User: The site I'm looking at on quinol monooxygenase YgiN, from Streptomyces, has a histidine on a helix, with prolines, alanines and leucines around it. I want to learn what a three-helix minibinder needs there.
Target sequence: MSRLNHLCEPVDGVEADRSGIASAPFRHAGVAGERQEADMRKTLLAEFTVLPGSAEHVAELVEDYAVRVREEPGNLAFEVYTKEAAPLAYCIFEVYTDEAAFRAHLAAPYGPPFNAALQPLIEEKESVLTFLSPLDR
Starting binder: SSSSKSRSVSQLLFELFKNIGNDPEQKGALIEALEKYGFEFYVELIEKLYEFAEKQIEENPEITVEELLELADEFIDKKLEEKEKEEEENQ

Backbone model:
Amino acid sequence: MSRLNHLCEPVDGVEADRSGIASAPFRHAGVAGERQEADMRKTLLAEFTVLPGSAEHVAELVEDYAVRVREEPGNLAFEVYTKEAAPLAYCIFEVYTDEAAFRAHLAAPYGPPFNAALQPLIEEKESVLTFLSPLDR
Amino acid sequence: SSSSKSRSVSQLLFELFKNIGNDPEQKGALIEALEKYGFEFYVELIEKLYEFAEKQIEENPEITVEELLELADEFIDKKLEEKEKEEEENQ
């Protein structure tokens, strides 16, 4: 009875549908204000490796935290994965509307207690954050 | 005096928990609490430690991370002793 396997199923399986549809009928050229839609978003990966014996506990911590983060007005994605070949290795994909939304996320009162409970259960000194830029399509 | 000077409450709490998670003895005590008394007790202990630490910083704004770590150690030890007595009384 493995209840957590369905919550951590990877989604990096590429949809083979890269043609046509991805070429974006929604482009807006010449928008006043000179802003580019993707330039404002904050996108990152958070990674850590769970200590042996703590997998179920960390899954519960992360699950509860994810509910809170996904309700933030500025959170666009909070997707939790473990690696298929290393099920203790977490990779969390996060997207926020802009820098201010990400700062609001960092200031949220539920963040520090989550990190405090997580820290003794992982190998790293803290979650490893990697900020990402979209690859031009 | 340590290298840490007076900092915001948020910064001191961050440094406290980062040091606890990376100090083998303190980390070991928290893992022991989890293994002996379960996840609910572990989470509650961490939450109470956070509240305790926050109160210590408010009462002594010049407290160092080192001093706060010592108080945190004492707090954890005390809570584990209290829990052990509870378990003995329930036998």
How does the starting design meet that histidine?

Expert: The histidine is H57 of the target, and the binder's L34 (helix 2) and F39 (helix 3) both lie against it. F39 also covers the target's E60 and L61. Elsewhere, the binder's F17 (helix 1) sits on A116, K27 and I31 (helix 2) on P120, and Y50 (helix 3) on P112. Y42 (helix 3) rests on A117 and its side chain hydrogen-bonds to that residue's backbone, while I46 covers A116 and A117. Every structure and binding effect we discuss is a computer prediction; none has been measured in a laboratory.

User: Take a mutant with I31L, L34N and Y42R. What happens?

Expert: The modelled interface deteriorates, so the baseline stays. I31 was on P120, L34 on H57, and Y42 on A117 with its hydrogen bond. The mutant gives no dependable binding pose, so its new contacts can't be read. One likely factor is that N34 and R42 put polar or charged groups where the baseline had largely nonpolar packing, but the three mutations aren't separated.

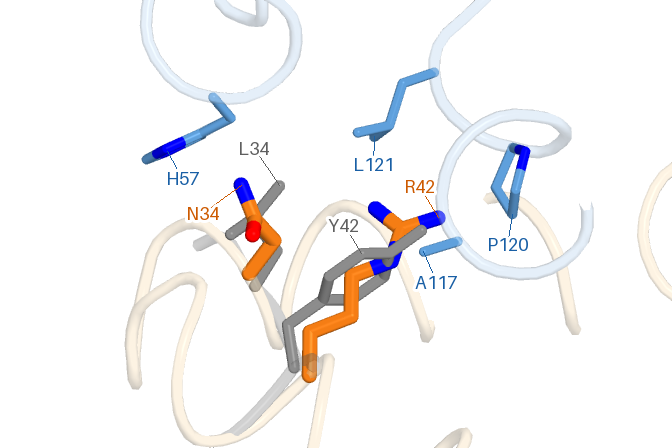
Close-up of Y42R and L34N laid onto the baseline pose, with old side chains gray, new ones orange, and target residues H57, A117, P120 and L121 blue. Here and below, any dashes link polar atoms that lie close in one sampled model; the description keeps to bonds found in a majority of the models.

User: Now G21N on helix 1, E35D on helix 2 and F39V on helix 3?

Expert: This combination is computed to be favorable and becomes the new baseline. G21 made only slight contact with Q119; N21 hydrogen-bonds to Q119 and lies on P120. D35 gains a hydrogen bond to H57, where E35 had no lasting contact. V39 still covers H57, E60 and L61 despite being smaller. L34 also reaches L121, and E47 reaches P113, while I46 loses A116. The added polar contacts probably help, though the credit can't be divided.

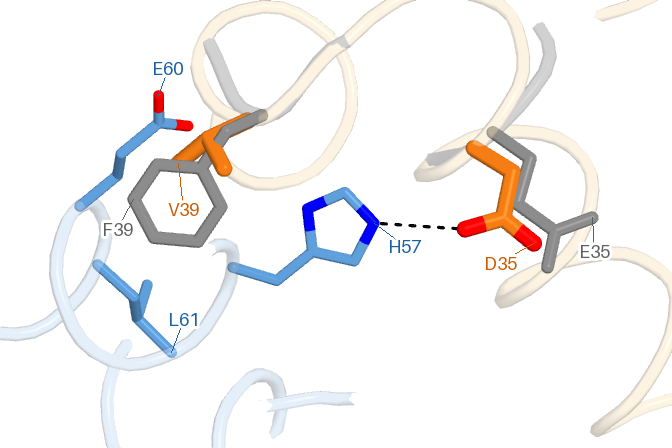
Close-up of F39V and E35D, with the old binder laid onto the new pose, near target residues H57, E60 and L61.

User: On that baseline, what do K27R and L34I do, both on helix 2?

Expert: The mutant is much less likely to bind, by the model, and is not kept. K27 was lying along P120, and L34 against H57 and L121. Both mutations keep the general character of the side chain, charged in one case and greasy in the other, yet no trustworthy pose emerges. The contacts don't say which change matters more, or why.

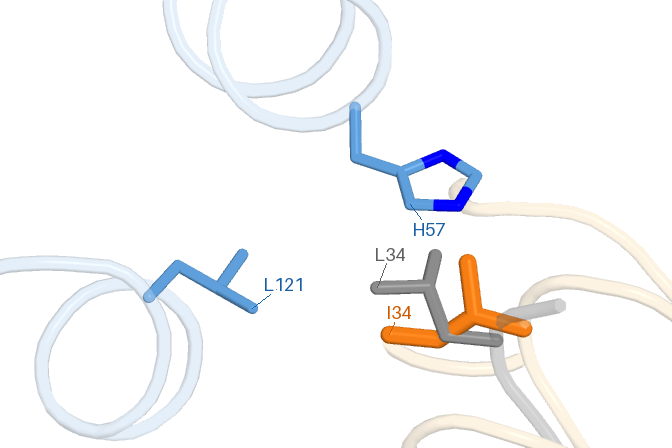
Close-up of L34I laid onto the baseline pose, near target residues H57 and L121.

User: What about F14L, K27R and Y42D together?

Expert: The modelled interface deteriorates sharply, and the baseline is unchanged. F14 (helix 1) had no lasting target contact to lose, but K27 had P120, and Y42 had A117 plus the hydrogen bond to its backbone. D42 replaces a large aromatic ring with a small negative charge, a plausible reason for the loss. K27R may contribute as well, and the new pose is too uncertain to tell.

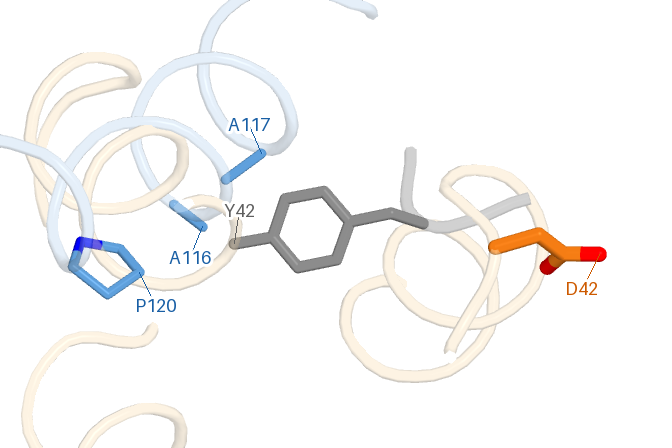
Close-up of Y42D laid onto the baseline pose, near target residues A116, A117 and P120.

User: And F17V on helix 1, with V43P and I46A on helix 3?

Expert: Computed to be strongly unfavorable; the baseline stays. F17 covered A116, I46 covered P113 and A117, and V43 only grazed L61. Valine and alanine offer less nonpolar surface than the residues they replace, and proline tends to disrupt a helix. Any of these could be to blame, since the mutant has no reliable pose.

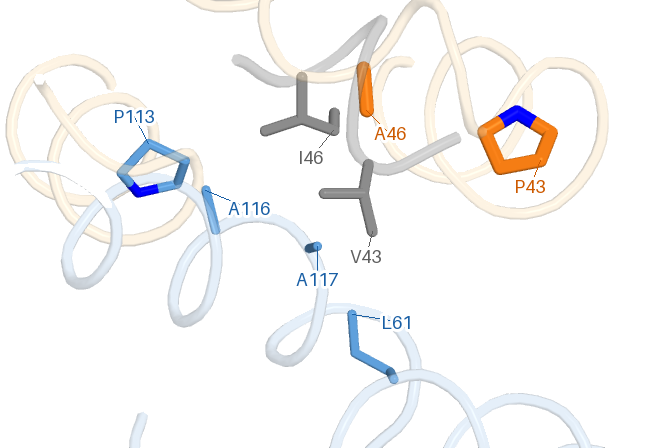
Close-up of I46A and V43P laid onto the baseline pose, near target residues L61, P113, A116 and A117.

User: Try F14L, I31L and I46M, which swap nonpolar residues for nonpolar residues.

Expert: There is essentially no change in predicted binding, so the baseline is kept. The binder does settle differently, however. L14 now touches P109, L31 moves from P120 to R103, and M46 gives up P113 and A117 for a faint contact with P112. The gains and losses may offset each other, but the contacts don't prove it.

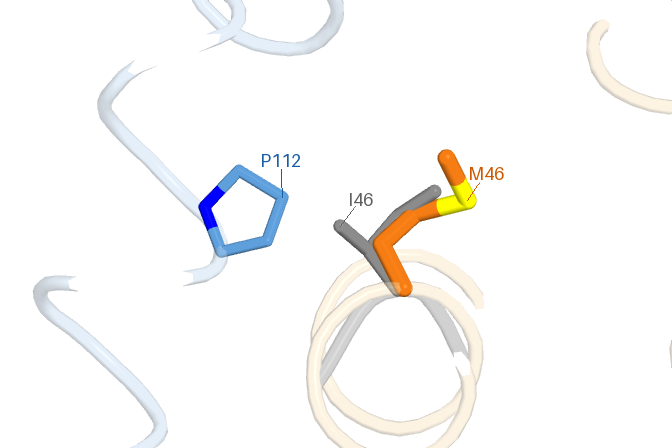
Close-up of I46M, with the old binder laid onto the new pose, near target residue P112.

User: What if N21A, L34F and Y42D are combined?

Expert: This mutant is far less likely to bind, by the model, and is dropped. N21 supplied the hydrogen bond to Q119 and lay on P120, L34 covered H57 and L121, and Y42 held A117. A21 can't make a side-chain hydrogen bond, and D42 again swaps the ring for a charge. With no clear pose, the share owed to each mutation, L34F included, is unknown.

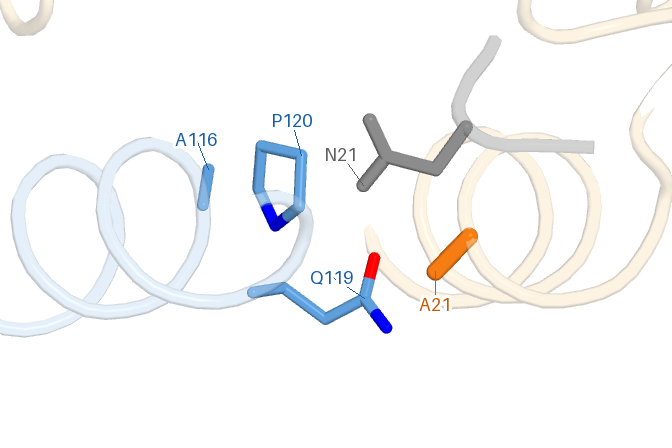
Close-up of N21A laid onto the baseline pose, near target residues A116, Q119 and P120.

User: F17L, V39T and E47D look mild. Are they?

Expert: Not in the prediction: the modelled interface deteriorates greatly, and the baseline stands. F17 was on A116, V39 on H57, E60 and L61, and E47 formed a salt bridge with R68 while touching P113. D47 keeps the charge on a shorter side chain, and T39 is more polar than valine. Either could weaken the fit, as could F17L, but no confident arrangement is left to examine.

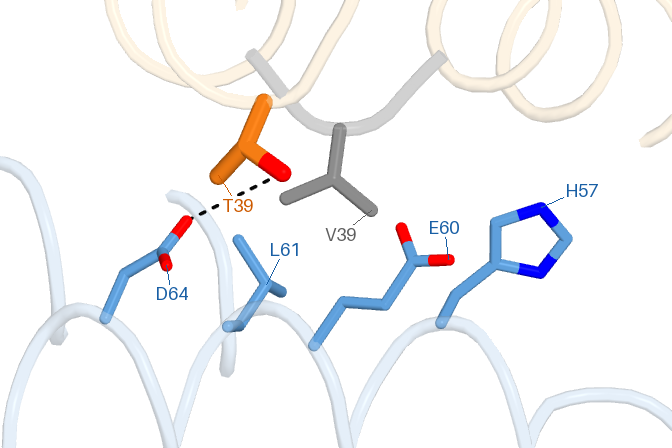
Close-up of V39T near target residues H57, E60, L61 and D64.

User: Next, S6G in the loop before helix 1, K18N on helix 1 and E40K on helix 3?

Expert: The modelled interface improves, and all three mutations enter the baseline. The immediate contacts explain little. Positions 6 and 40 have no lasting contact before or after, and N18 only brushes Q119 and K125, where K18 had nothing steady. Removing a positive charge near K125 might help, but that is a guess.

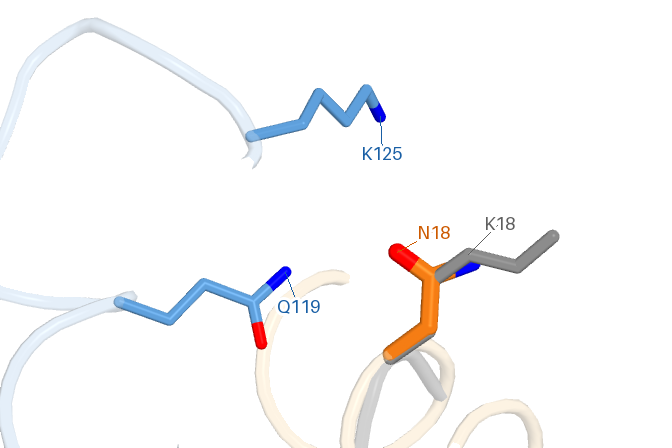
Close-up of K18N near target residues Q119 and K125.

User: Then N22Q and Y42V?

Expert: Strongly unfavorable, as computed, so neither is carried forward. N22 touches nothing steadily, and neither does Q22, so Y42V is the likelier cause. V42 loses both the packing on A117 and the hydrogen bond to its backbone, which valine's side chain cannot make. N21 also loses its contacts with Q119 and P120.

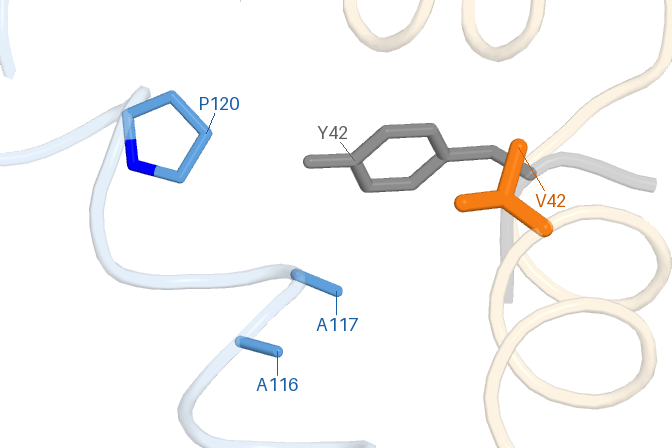
Close-up of Y42V near target residues A116, A117 and P120.

User: How about F17W and N21E on helix 1, with L34K on helix 2?

Expert: The predicted interface is far worse, and the baseline remains. F17 was on A116, N21 on Q119 and P120, and L34 on H57 and L121. K34 would bring a charge to a nonpolar contact, which may be costly. W17 is bulkier and E21 adds a charge too, but without a credible pose none can be singled out.

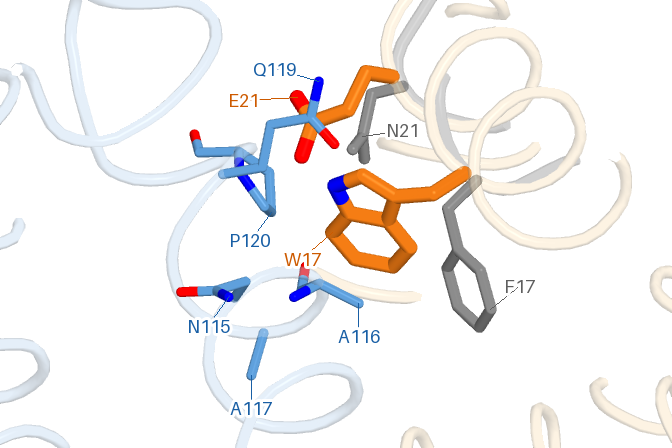
Close-up of F17W and N21E laid onto the baseline pose, near target residues N115, A116, A117, Q119 and P120.

User: And E44K with Y50W, both on helix 3?

Expert: This one is more likely to bind, by the model, and becomes the baseline. Y50 lay on P112 and P113; W50 keeps both and adds A116. The larger aromatic surface probably suits this nonpolar patch. Position 44 has no lasting contact either way, so any part played by E44K is unexplained.

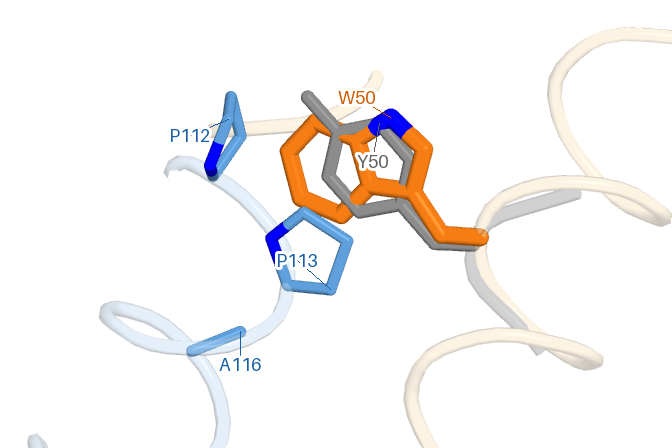
Close-up of Y50W near target residues P112, P113 and A116.

User: With W50 in place, what do V43A, I46T and W50D do?

Expert: They make the modelled interface much worse, and the baseline is kept. W50 covered P112, P113 and A116, I46 covered P113 and A117, and V43 lightly touched L61 and D64. D50 trades a broad aromatic surface for a small charged group, a likely problem beside prolines. I46T and V43A also remove nonpolar surface, and the pose is lost.

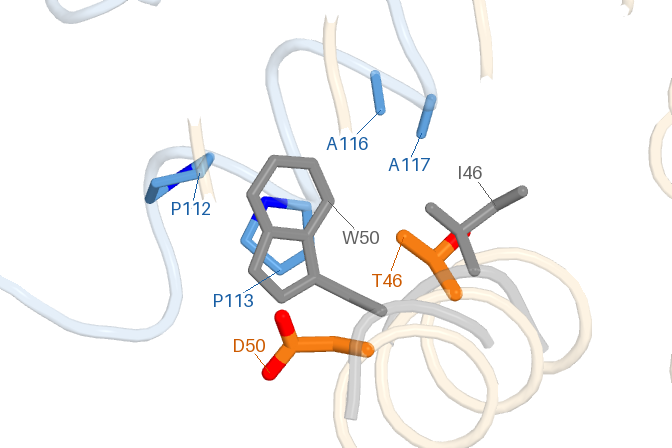
Close-up of W50D and I46T laid onto the baseline pose, near target residues P112, P113, A116 and A117.

User: F17L and I31N?

Expert: A large predicted loss, leaving the baseline as it was. F17 had been on A116 and I31 on P120. N31 places a polar group against a proline, and L17 lacks the aromatic ring; either may matter. The model finds no firm pose that would separate them.

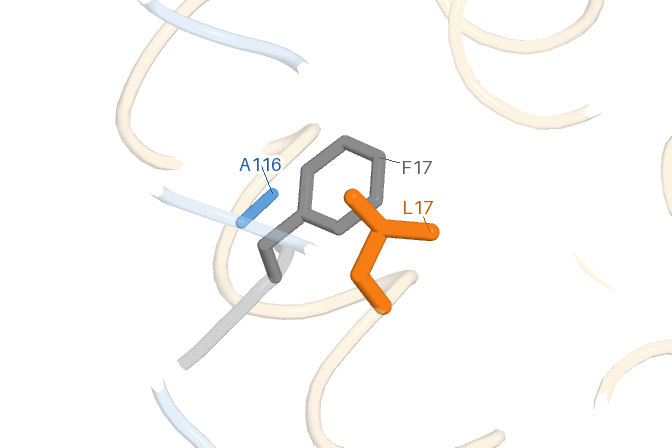
Close-up of F17L near target residue A116.

User: What about S2N in the starting loop, F14K on helix 1 and V43S on helix 3?

Expert: The combination is computed to be favorable, and it is the new baseline. K14 lightly touches N5 and E9, where F14 had no steady contact; its positive charge may be drawn to E9. S43 keeps a slight touch on L61 but not D64, N2 reaches nothing, and I46 lets go of P113. The improvement can't be assigned to one mutation.

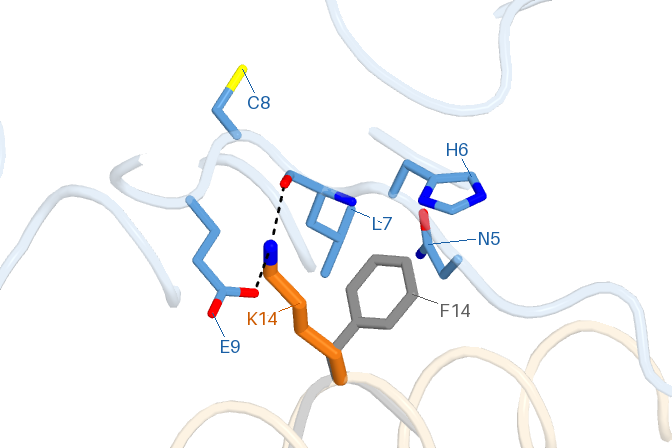
Close-up of F14K, with the old binder laid onto the new pose, near target residues N5, H6, L7, C8 and E9.

User: And F17Y with E47D?

Expert: The mutant is far less likely to bind, by the model, so the baseline holds. F17 was on A116 and E47 on P113. Y17 keeps the ring but adds a polar hydroxyl, while D47 is shorter than E47. Either may disturb the fit, and no definite pose shows which.

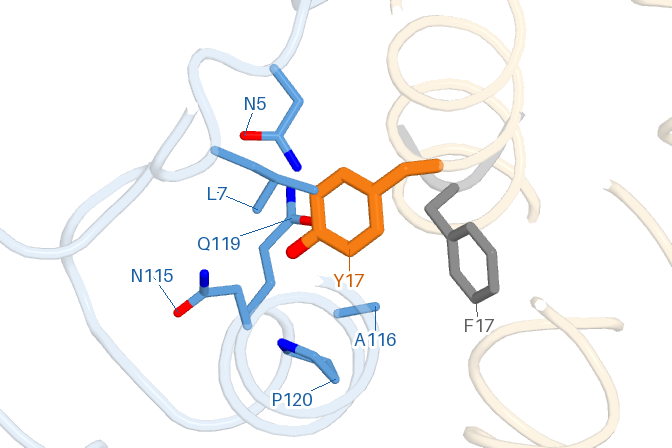
Close-up of F17Y laid onto the baseline pose, near target residues N5, L7, N115, A116, Q119 and P120.

User: So which design is best overall?

Expert: The one carrying S2N, F14K and V43S on top of the earlier accepted mutations. Its predicted advantage over the start is large, and its modelled interface is confident.
Final binder: SNSSKGRSVSQLLKELFNNINNDPEQKGALIEALDKYGVKFYSKLIEKLWEFAEKQIEENPEITVEELLELADEFIDKKLEEKEKEEEENQ

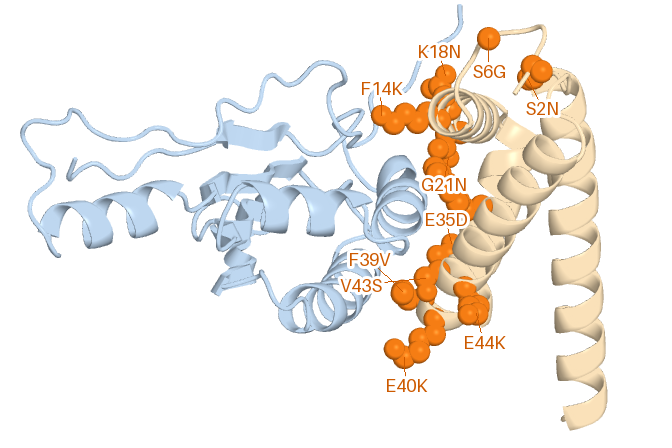
The whole final complex, with the target pale blue, the binder pale orange, and the side chains that differ from the start shown as orange spheres.

User: What does this target want from a binder, then?

Expert: The predictions favor a mostly nonpolar surface with a few well-placed polar contacts. On helix 1, they favor F17 against A116: mutants with V, L, W or Y there all fare far worse, though always alongside other mutations. N21 suits Q119 and P120, and mutants carrying A or E there lose heavily.

On helix 2, L34 covers H57 and L121, and no mutant with N, I, F or K there does better. K27 and I31 both lie on P120. K27R appears only in poor mutants, while I31L appears in one worse and one neutral mutant, so leucine there remains an open question.

On helix 3, Y42 is the clearest case: it needs its ring and its hydrogen bond to the backbone of A117, and R, D and V all come with losses. V39 fits H57, E60 and L61; W50 covers P112, P113 and A116; and I46 covers A116 and A117. E47 seems better than D47 near P113. K40 forms a salt bridge with D64 in the final model, which suggests a positive charge is welcome there.

What to avoid is charge or lost nonpolar surface at the buried contacts, and the assumption that a similar residue is a safe swap. Most mutations were tested in groups, so apart from Y42 these are leanings rather than isolated effects.